Engineer: The target is the N-terminal part of a MaoC-like dehydratase domain-containing protein from Lentibacillus.

Target sequence: MNESREVVMTAEWVRQYAQSIEAPLTQVNGNYIAPPTMIMLFWQLFDSWKQEDRFLLHVKQTYHYVCPITSDMTLDCTLTLKKQRKVGSDEYKVYLLTCFYQHEIIATAKTTLMIPGE

Starting nanobody, numbered sequentially: QVKLEESGGGSVQTGGSLRLTCAASGRTDSIKQVGWFRQAPGKEREFVSGIQLLPVVRGYADSVKGRFTISRDNAKNTVDLQMNSLKPEDTAIYYCAASTSFQFVTGASGYDYWGQGTQVTVSS

Analyst: All structures and binding effects here are computed, and none has been tested by experiment.

Engineer: What does V57N do in the nanobody's CDR2?

Analyst: It is predicted to bind far worse. V57 rests against the target's R5 and L45, whereas the asparagine candidate has no reliable docked structure. A polar amide probably suits these greasy side-chain surfaces poorly. The starting design remains the template.

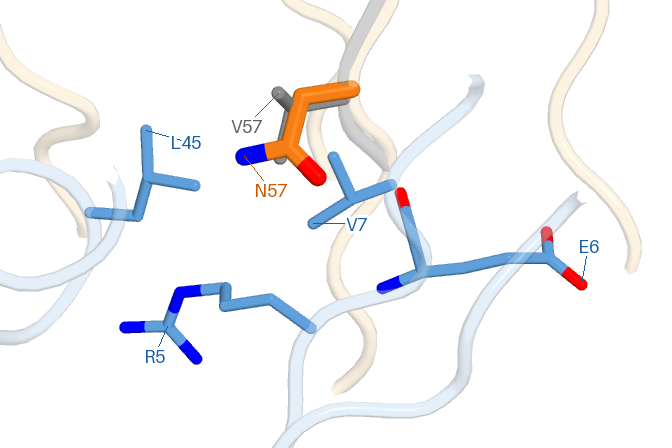
V57N overlaid on the earlier pose near target R5, E6, V7 and L45, with the old side chain gray, the new one orange and target residues blue. These views use one predicted model apiece and draw its polar contacts as dashes; the text counts only contacts that most of the models share.

Engineer: What about L53F in CDR2 with F104H in CDR3?

Analyst: The pair is predicted to improve binding and becomes the template. Neither residue at 53 holds a lasting target contact. F104 lies against the target's R5 and L45, while histidine only grazes D47, K50 and Q51, and the binder's Q103 loses its hydrogen bond to K50. Histidine may suit those polar neighbors, but the contacts don't explain the gain, and neither mutation can be credited alone.

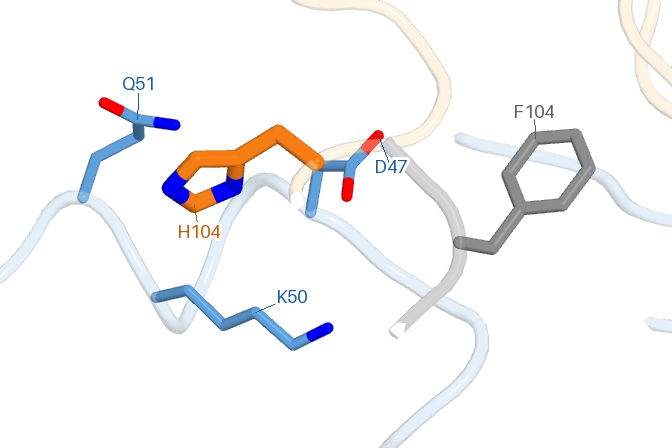
F104H near target D47, K50 and Q51, with the old binder overlaid on the new pose.

Engineer: How does V56I fare in CDR2?

Analyst: Predicted binding is essentially unchanged, so the template stays. Both residues press against the target's V8 and make a backbone-to-backbone hydrogen bond with it. The extra carbon appears to add little.

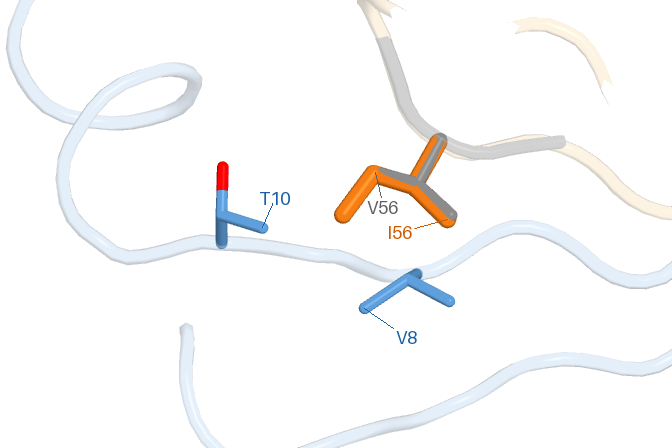
V56I beside target V8 and T10.

Engineer: And V56I together with R58S, also in CDR2?

Analyst: That candidate is predicted to bind much worse, and its placement becomes uncertain. In the template, R58 makes both a backbone hydrogen bond and a salt bridge with the target's E6. Since V56I alone is neutral, suspicion falls on serine, which cannot supply the positive charge.

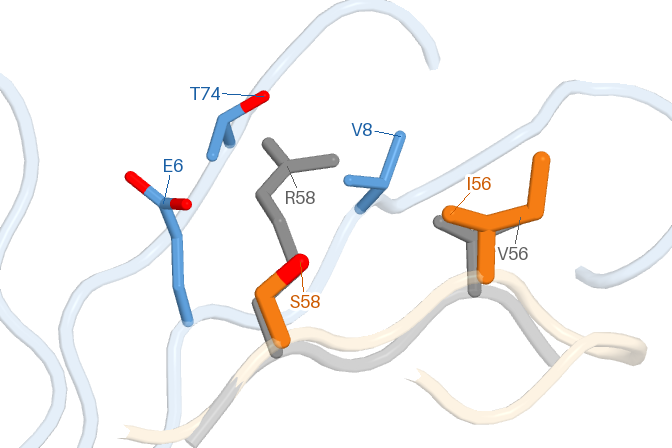
R58S and V56I overlaid on the earlier pose near target E6, V8 and T74.

Engineer: Suppose we combine P55W in CDR2 with T106R in CDR3?

Analyst: They are predicted to impair binding severely, leaving no trustworthy pose. The template's P55 sits against the target's W13, and T106 hydrogen-bonds to D47 through both backbone and side chain. Either bulky replacement could disrupt a close fit, even though arginine complements aspartate in charge.

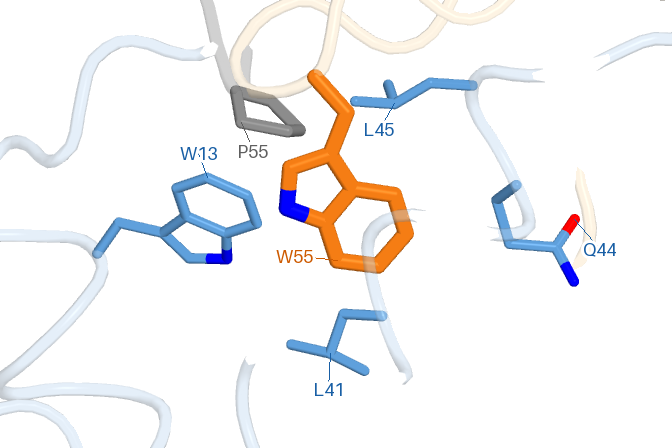
P55W among target W13, L41, Q44 and L45.

Engineer: What happens with Q52L and V56I, both in CDR2?

Analyst: This candidate is predicted to bind better, and both mutations enter the template. Leucine 52 skims the target's L45, as glutamine does, and 56 keeps its hold on V8. Elsewhere, the binder's V57 gains packing with V7, and F102 with Q44 and L45. Given that V56I alone is neutral, Q52L probably drives the gain, perhaps by settling nearby hydrophobic side chains.

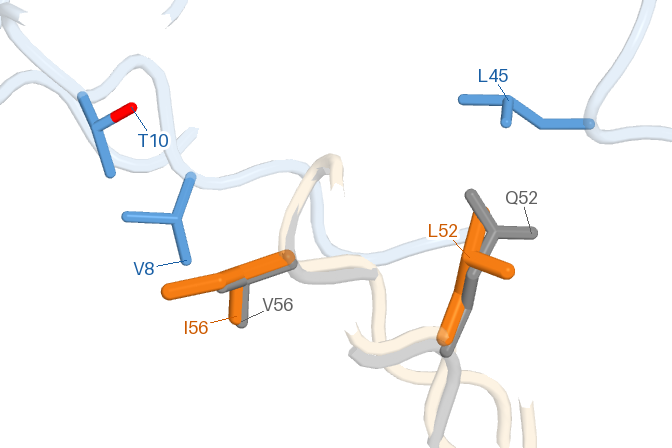
V56I and Q52L near target V8, T10 and L45.

Engineer: How about P55L with T106S?

Analyst: Binding is predicted to be far worse, with no dependable arrangement of the complex. Leucine gives up the rigid proline ring that meets the target's W13. Serine retains a hydroxyl that could reach D47 but lacks threonine's methyl group. Either loss might matter, so the template keeps both originals.

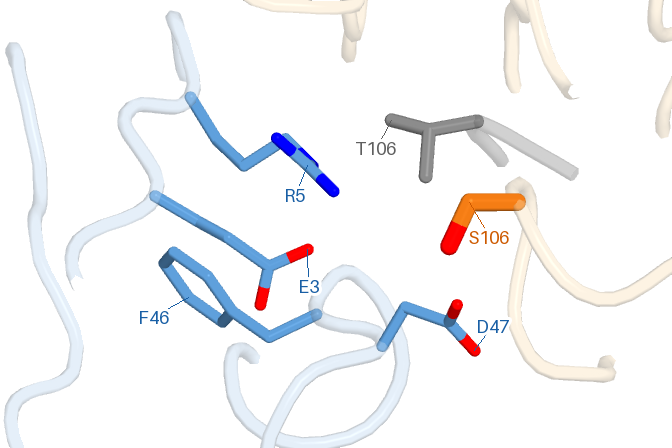
T106S near target E3, R5, F46 and D47.

Engineer: What does R58S do by itself?

Analyst: It is predicted to impair binding sharply. The template's R58 lies along the target's E6, with a backbone hydrogen bond and a salt bridge, while the serine candidate finds no convincing pose. Serine could still offer the backbone bond, so arginine's length and charge are likely what count.

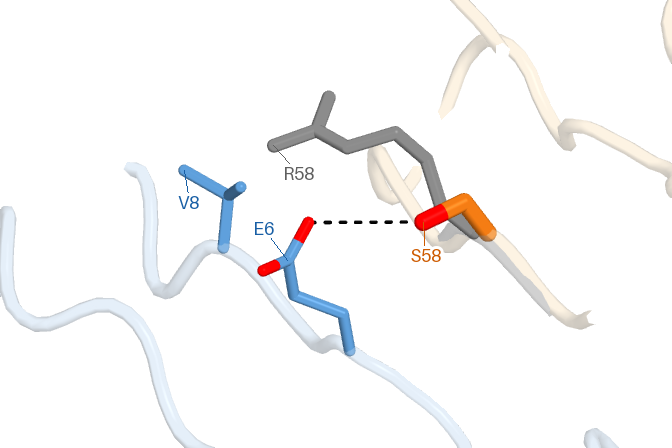
R58S beside target E6 and V8.

Engineer: And V105L in CDR3?

Analyst: Leucine is predicted to improve binding, and the template takes it on. Like valine, it leans on the target's R5 and hydrogen-bonds to D47 through its backbone. The contacts look alike, though its longer reach may cover the carbon stretch of R5 more fully.

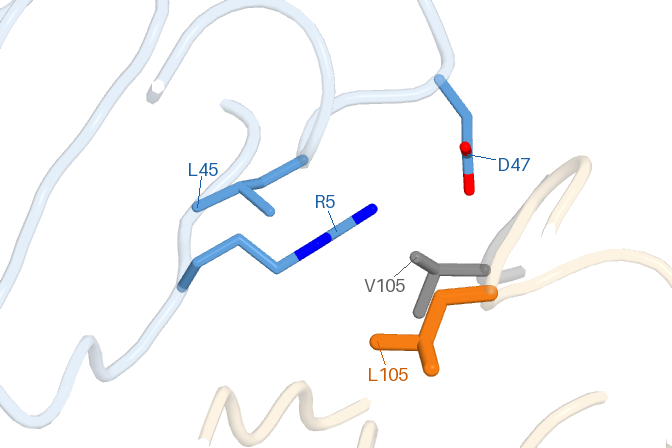
V105L near target R5, L45 and D47.

Engineer: What comes of V57I?

Analyst: It is predicted to bind worse, so valine stays. Both side chains touch the target's R5, V7 and L45, so no lost contact accounts for this. The space may be too snug for another carbon.

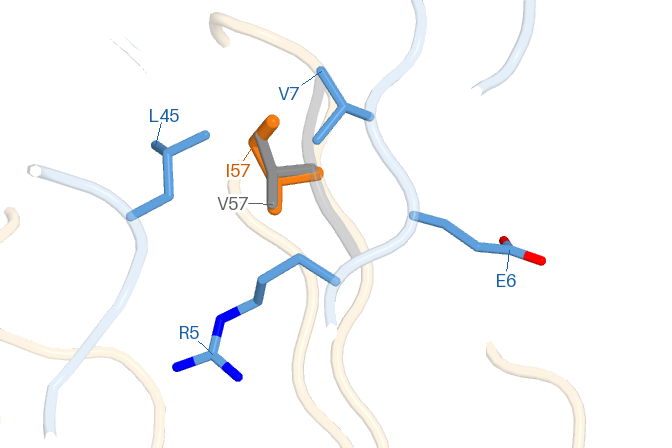
V57I among target R5, E6, V7 and L45.

Engineer: What about F102V and L105F, both in CDR3?

Analyst: Together they are predicted to impair binding and are not kept. In this template F102 lightly brushes the target's Q44, L45 and K50, whereas valine makes no consistent contact. F105 preserves leucine's contacts with R5 and D47, but the binder's H104 stops packing against D47. Either size change could be responsible.

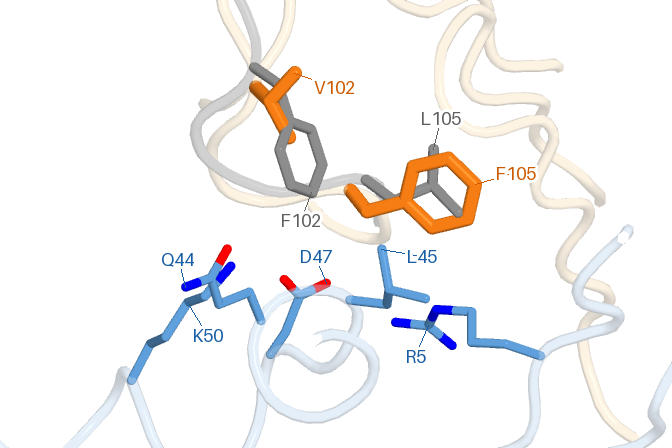
L105F and F102V near target R5, Q44, L45, D47 and K50.

Engineer: How do S101N and S109E fare in the same loop?

Analyst: The candidate is predicted to bind about as well as the template, which stays. Neither position engages the target consistently before or after, which probably explains the tolerance.

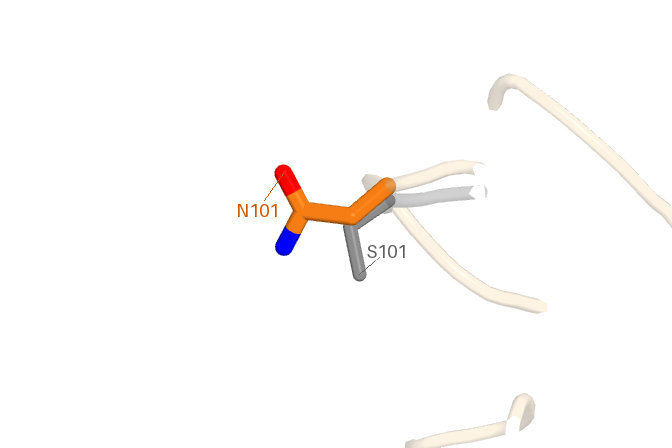
S101N, with no target residue close enough to draw.

Engineer: And I56W combined with L105Y?

Analyst: Far worse binding is predicted, and no credible pose emerges. The template's I56 meets the target's V8, and L105 meets R5 and D47, each through packing and a backbone hydrogen bond. Large rings could push those backbones apart, but the pair doesn't reveal which is at fault.

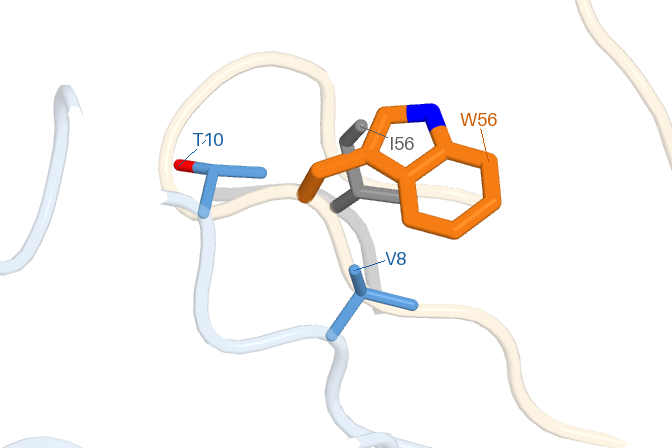
I56W beside target V8 and T10.

Engineer: What does L52F do alongside I56V?

Analyst: Predicted binding hardly moves, and the template is retained. Phenylalanine packs against the target's L45, which leucine only skims, and valine keeps both interactions with V8. More contact evidently need not bring a net benefit.

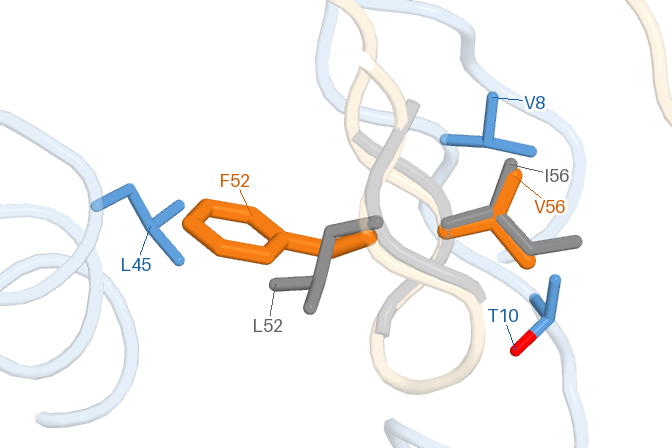
I56V and L52F near target V8, T10 and L45.

Engineer: What about S109E alone?

Analyst: It is predicted to leave binding much the same and is not adopted. Neither serine nor glutamate holds a target contact, so the added charge seems to have no partner.

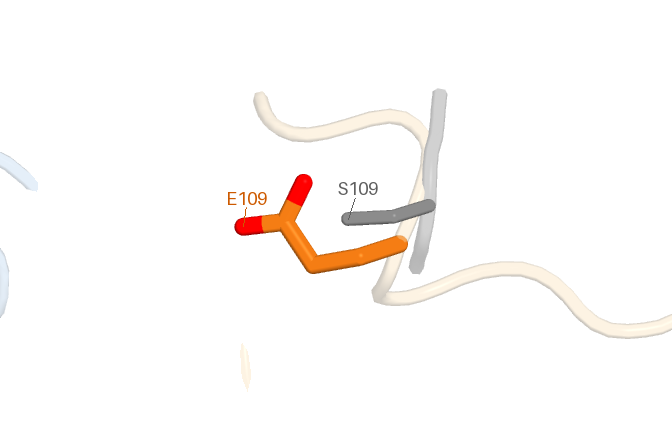
S109E, with no target residue near enough to show.

Engineer: And L105Y alone?

Analyst: This candidate is predicted to bind much worse. Tyrosine still rests on the target's R5, but the backbone hydrogen bond to D47 disappears, as does the packing of the binder's H104 against D47. The bulky, hydroxyl-tipped ring probably displaces this stretch of CDR3.

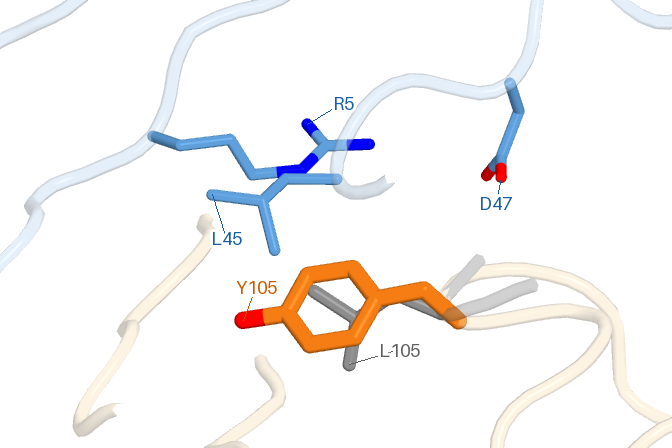
L105Y near target R5, L45 and D47.

Engineer: How does V57Y fare with F102Y?

Analyst: They are predicted to impair binding greatly, with no reliable placement on the target. V57 fits among the target's R5, V7 and L45, while F102 just reaches Q44, L45 and K50. Crowding at 57 would agree with the isoleucine result, although the new hydroxyl at 102 may contribute.

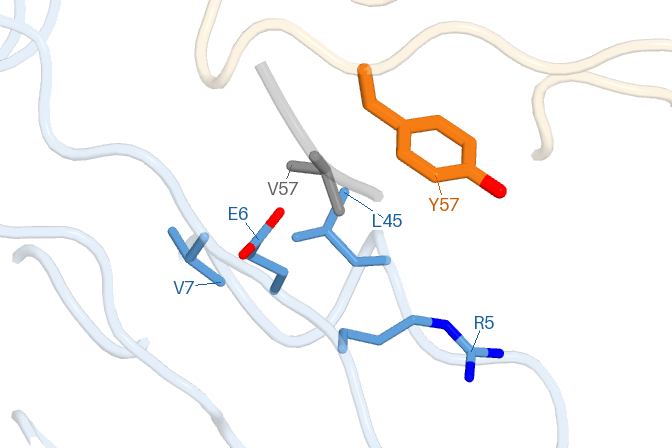
V57Y among target R5, E6, V7 and L45.

Engineer: Which design comes out best overall?

Analyst: The template carrying Q52L, L53F, V56I, F104H and V105L. It is predicted to bind far better than the start, with a confidently modeled interface.

Final sequence: QVKLEESGGGSVQTGGSLRLTCAASGRTDSIKQVGWFRQAPGKEREFVSGILFLPIVRGYADSVKGRFTISRDNAKNTVDLQMNSLKPEDTAIYYCAASTSFQHLTGASGYDYWGQGTQVTVSS

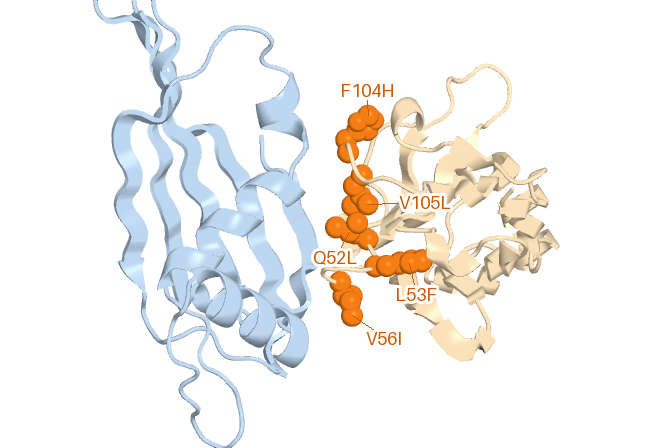
The final complex, with the target pale blue, the binder pale orange and the mutated side chains as orange spheres.

Engineer: What does this target want from a binder?

Analyst: The predictions favor a CDR2 that pairs its backbone with the target's strand at E6 and V8. That means valine or isoleucine at binder position 56, compact valine at 57 against R5, V7 and L45, and arginine at 58 for E6. Leucine at 52 appears helpful, P55 covers the target's W13, and framework K65 hydrogen-bonds to S4.

In CDR3, they favor leucine at 105 against the target's R5, with H104, the backbone of 105 and T106 gathered around D47, and Q103 hydrogen-bonding to K50. The evidence for P55, T106, F53 and H104 comes only from paired mutations. Binder positions 101 and 109 tolerate the polar replacements tried.

The predictions argue against a polar or larger residue at 57, serine at 58 and tyrosine at 105. Every candidate adding a large aromatic ring at 55, 56, 57 or 105 is predicted to bind worse, though mostly alongside a second mutation.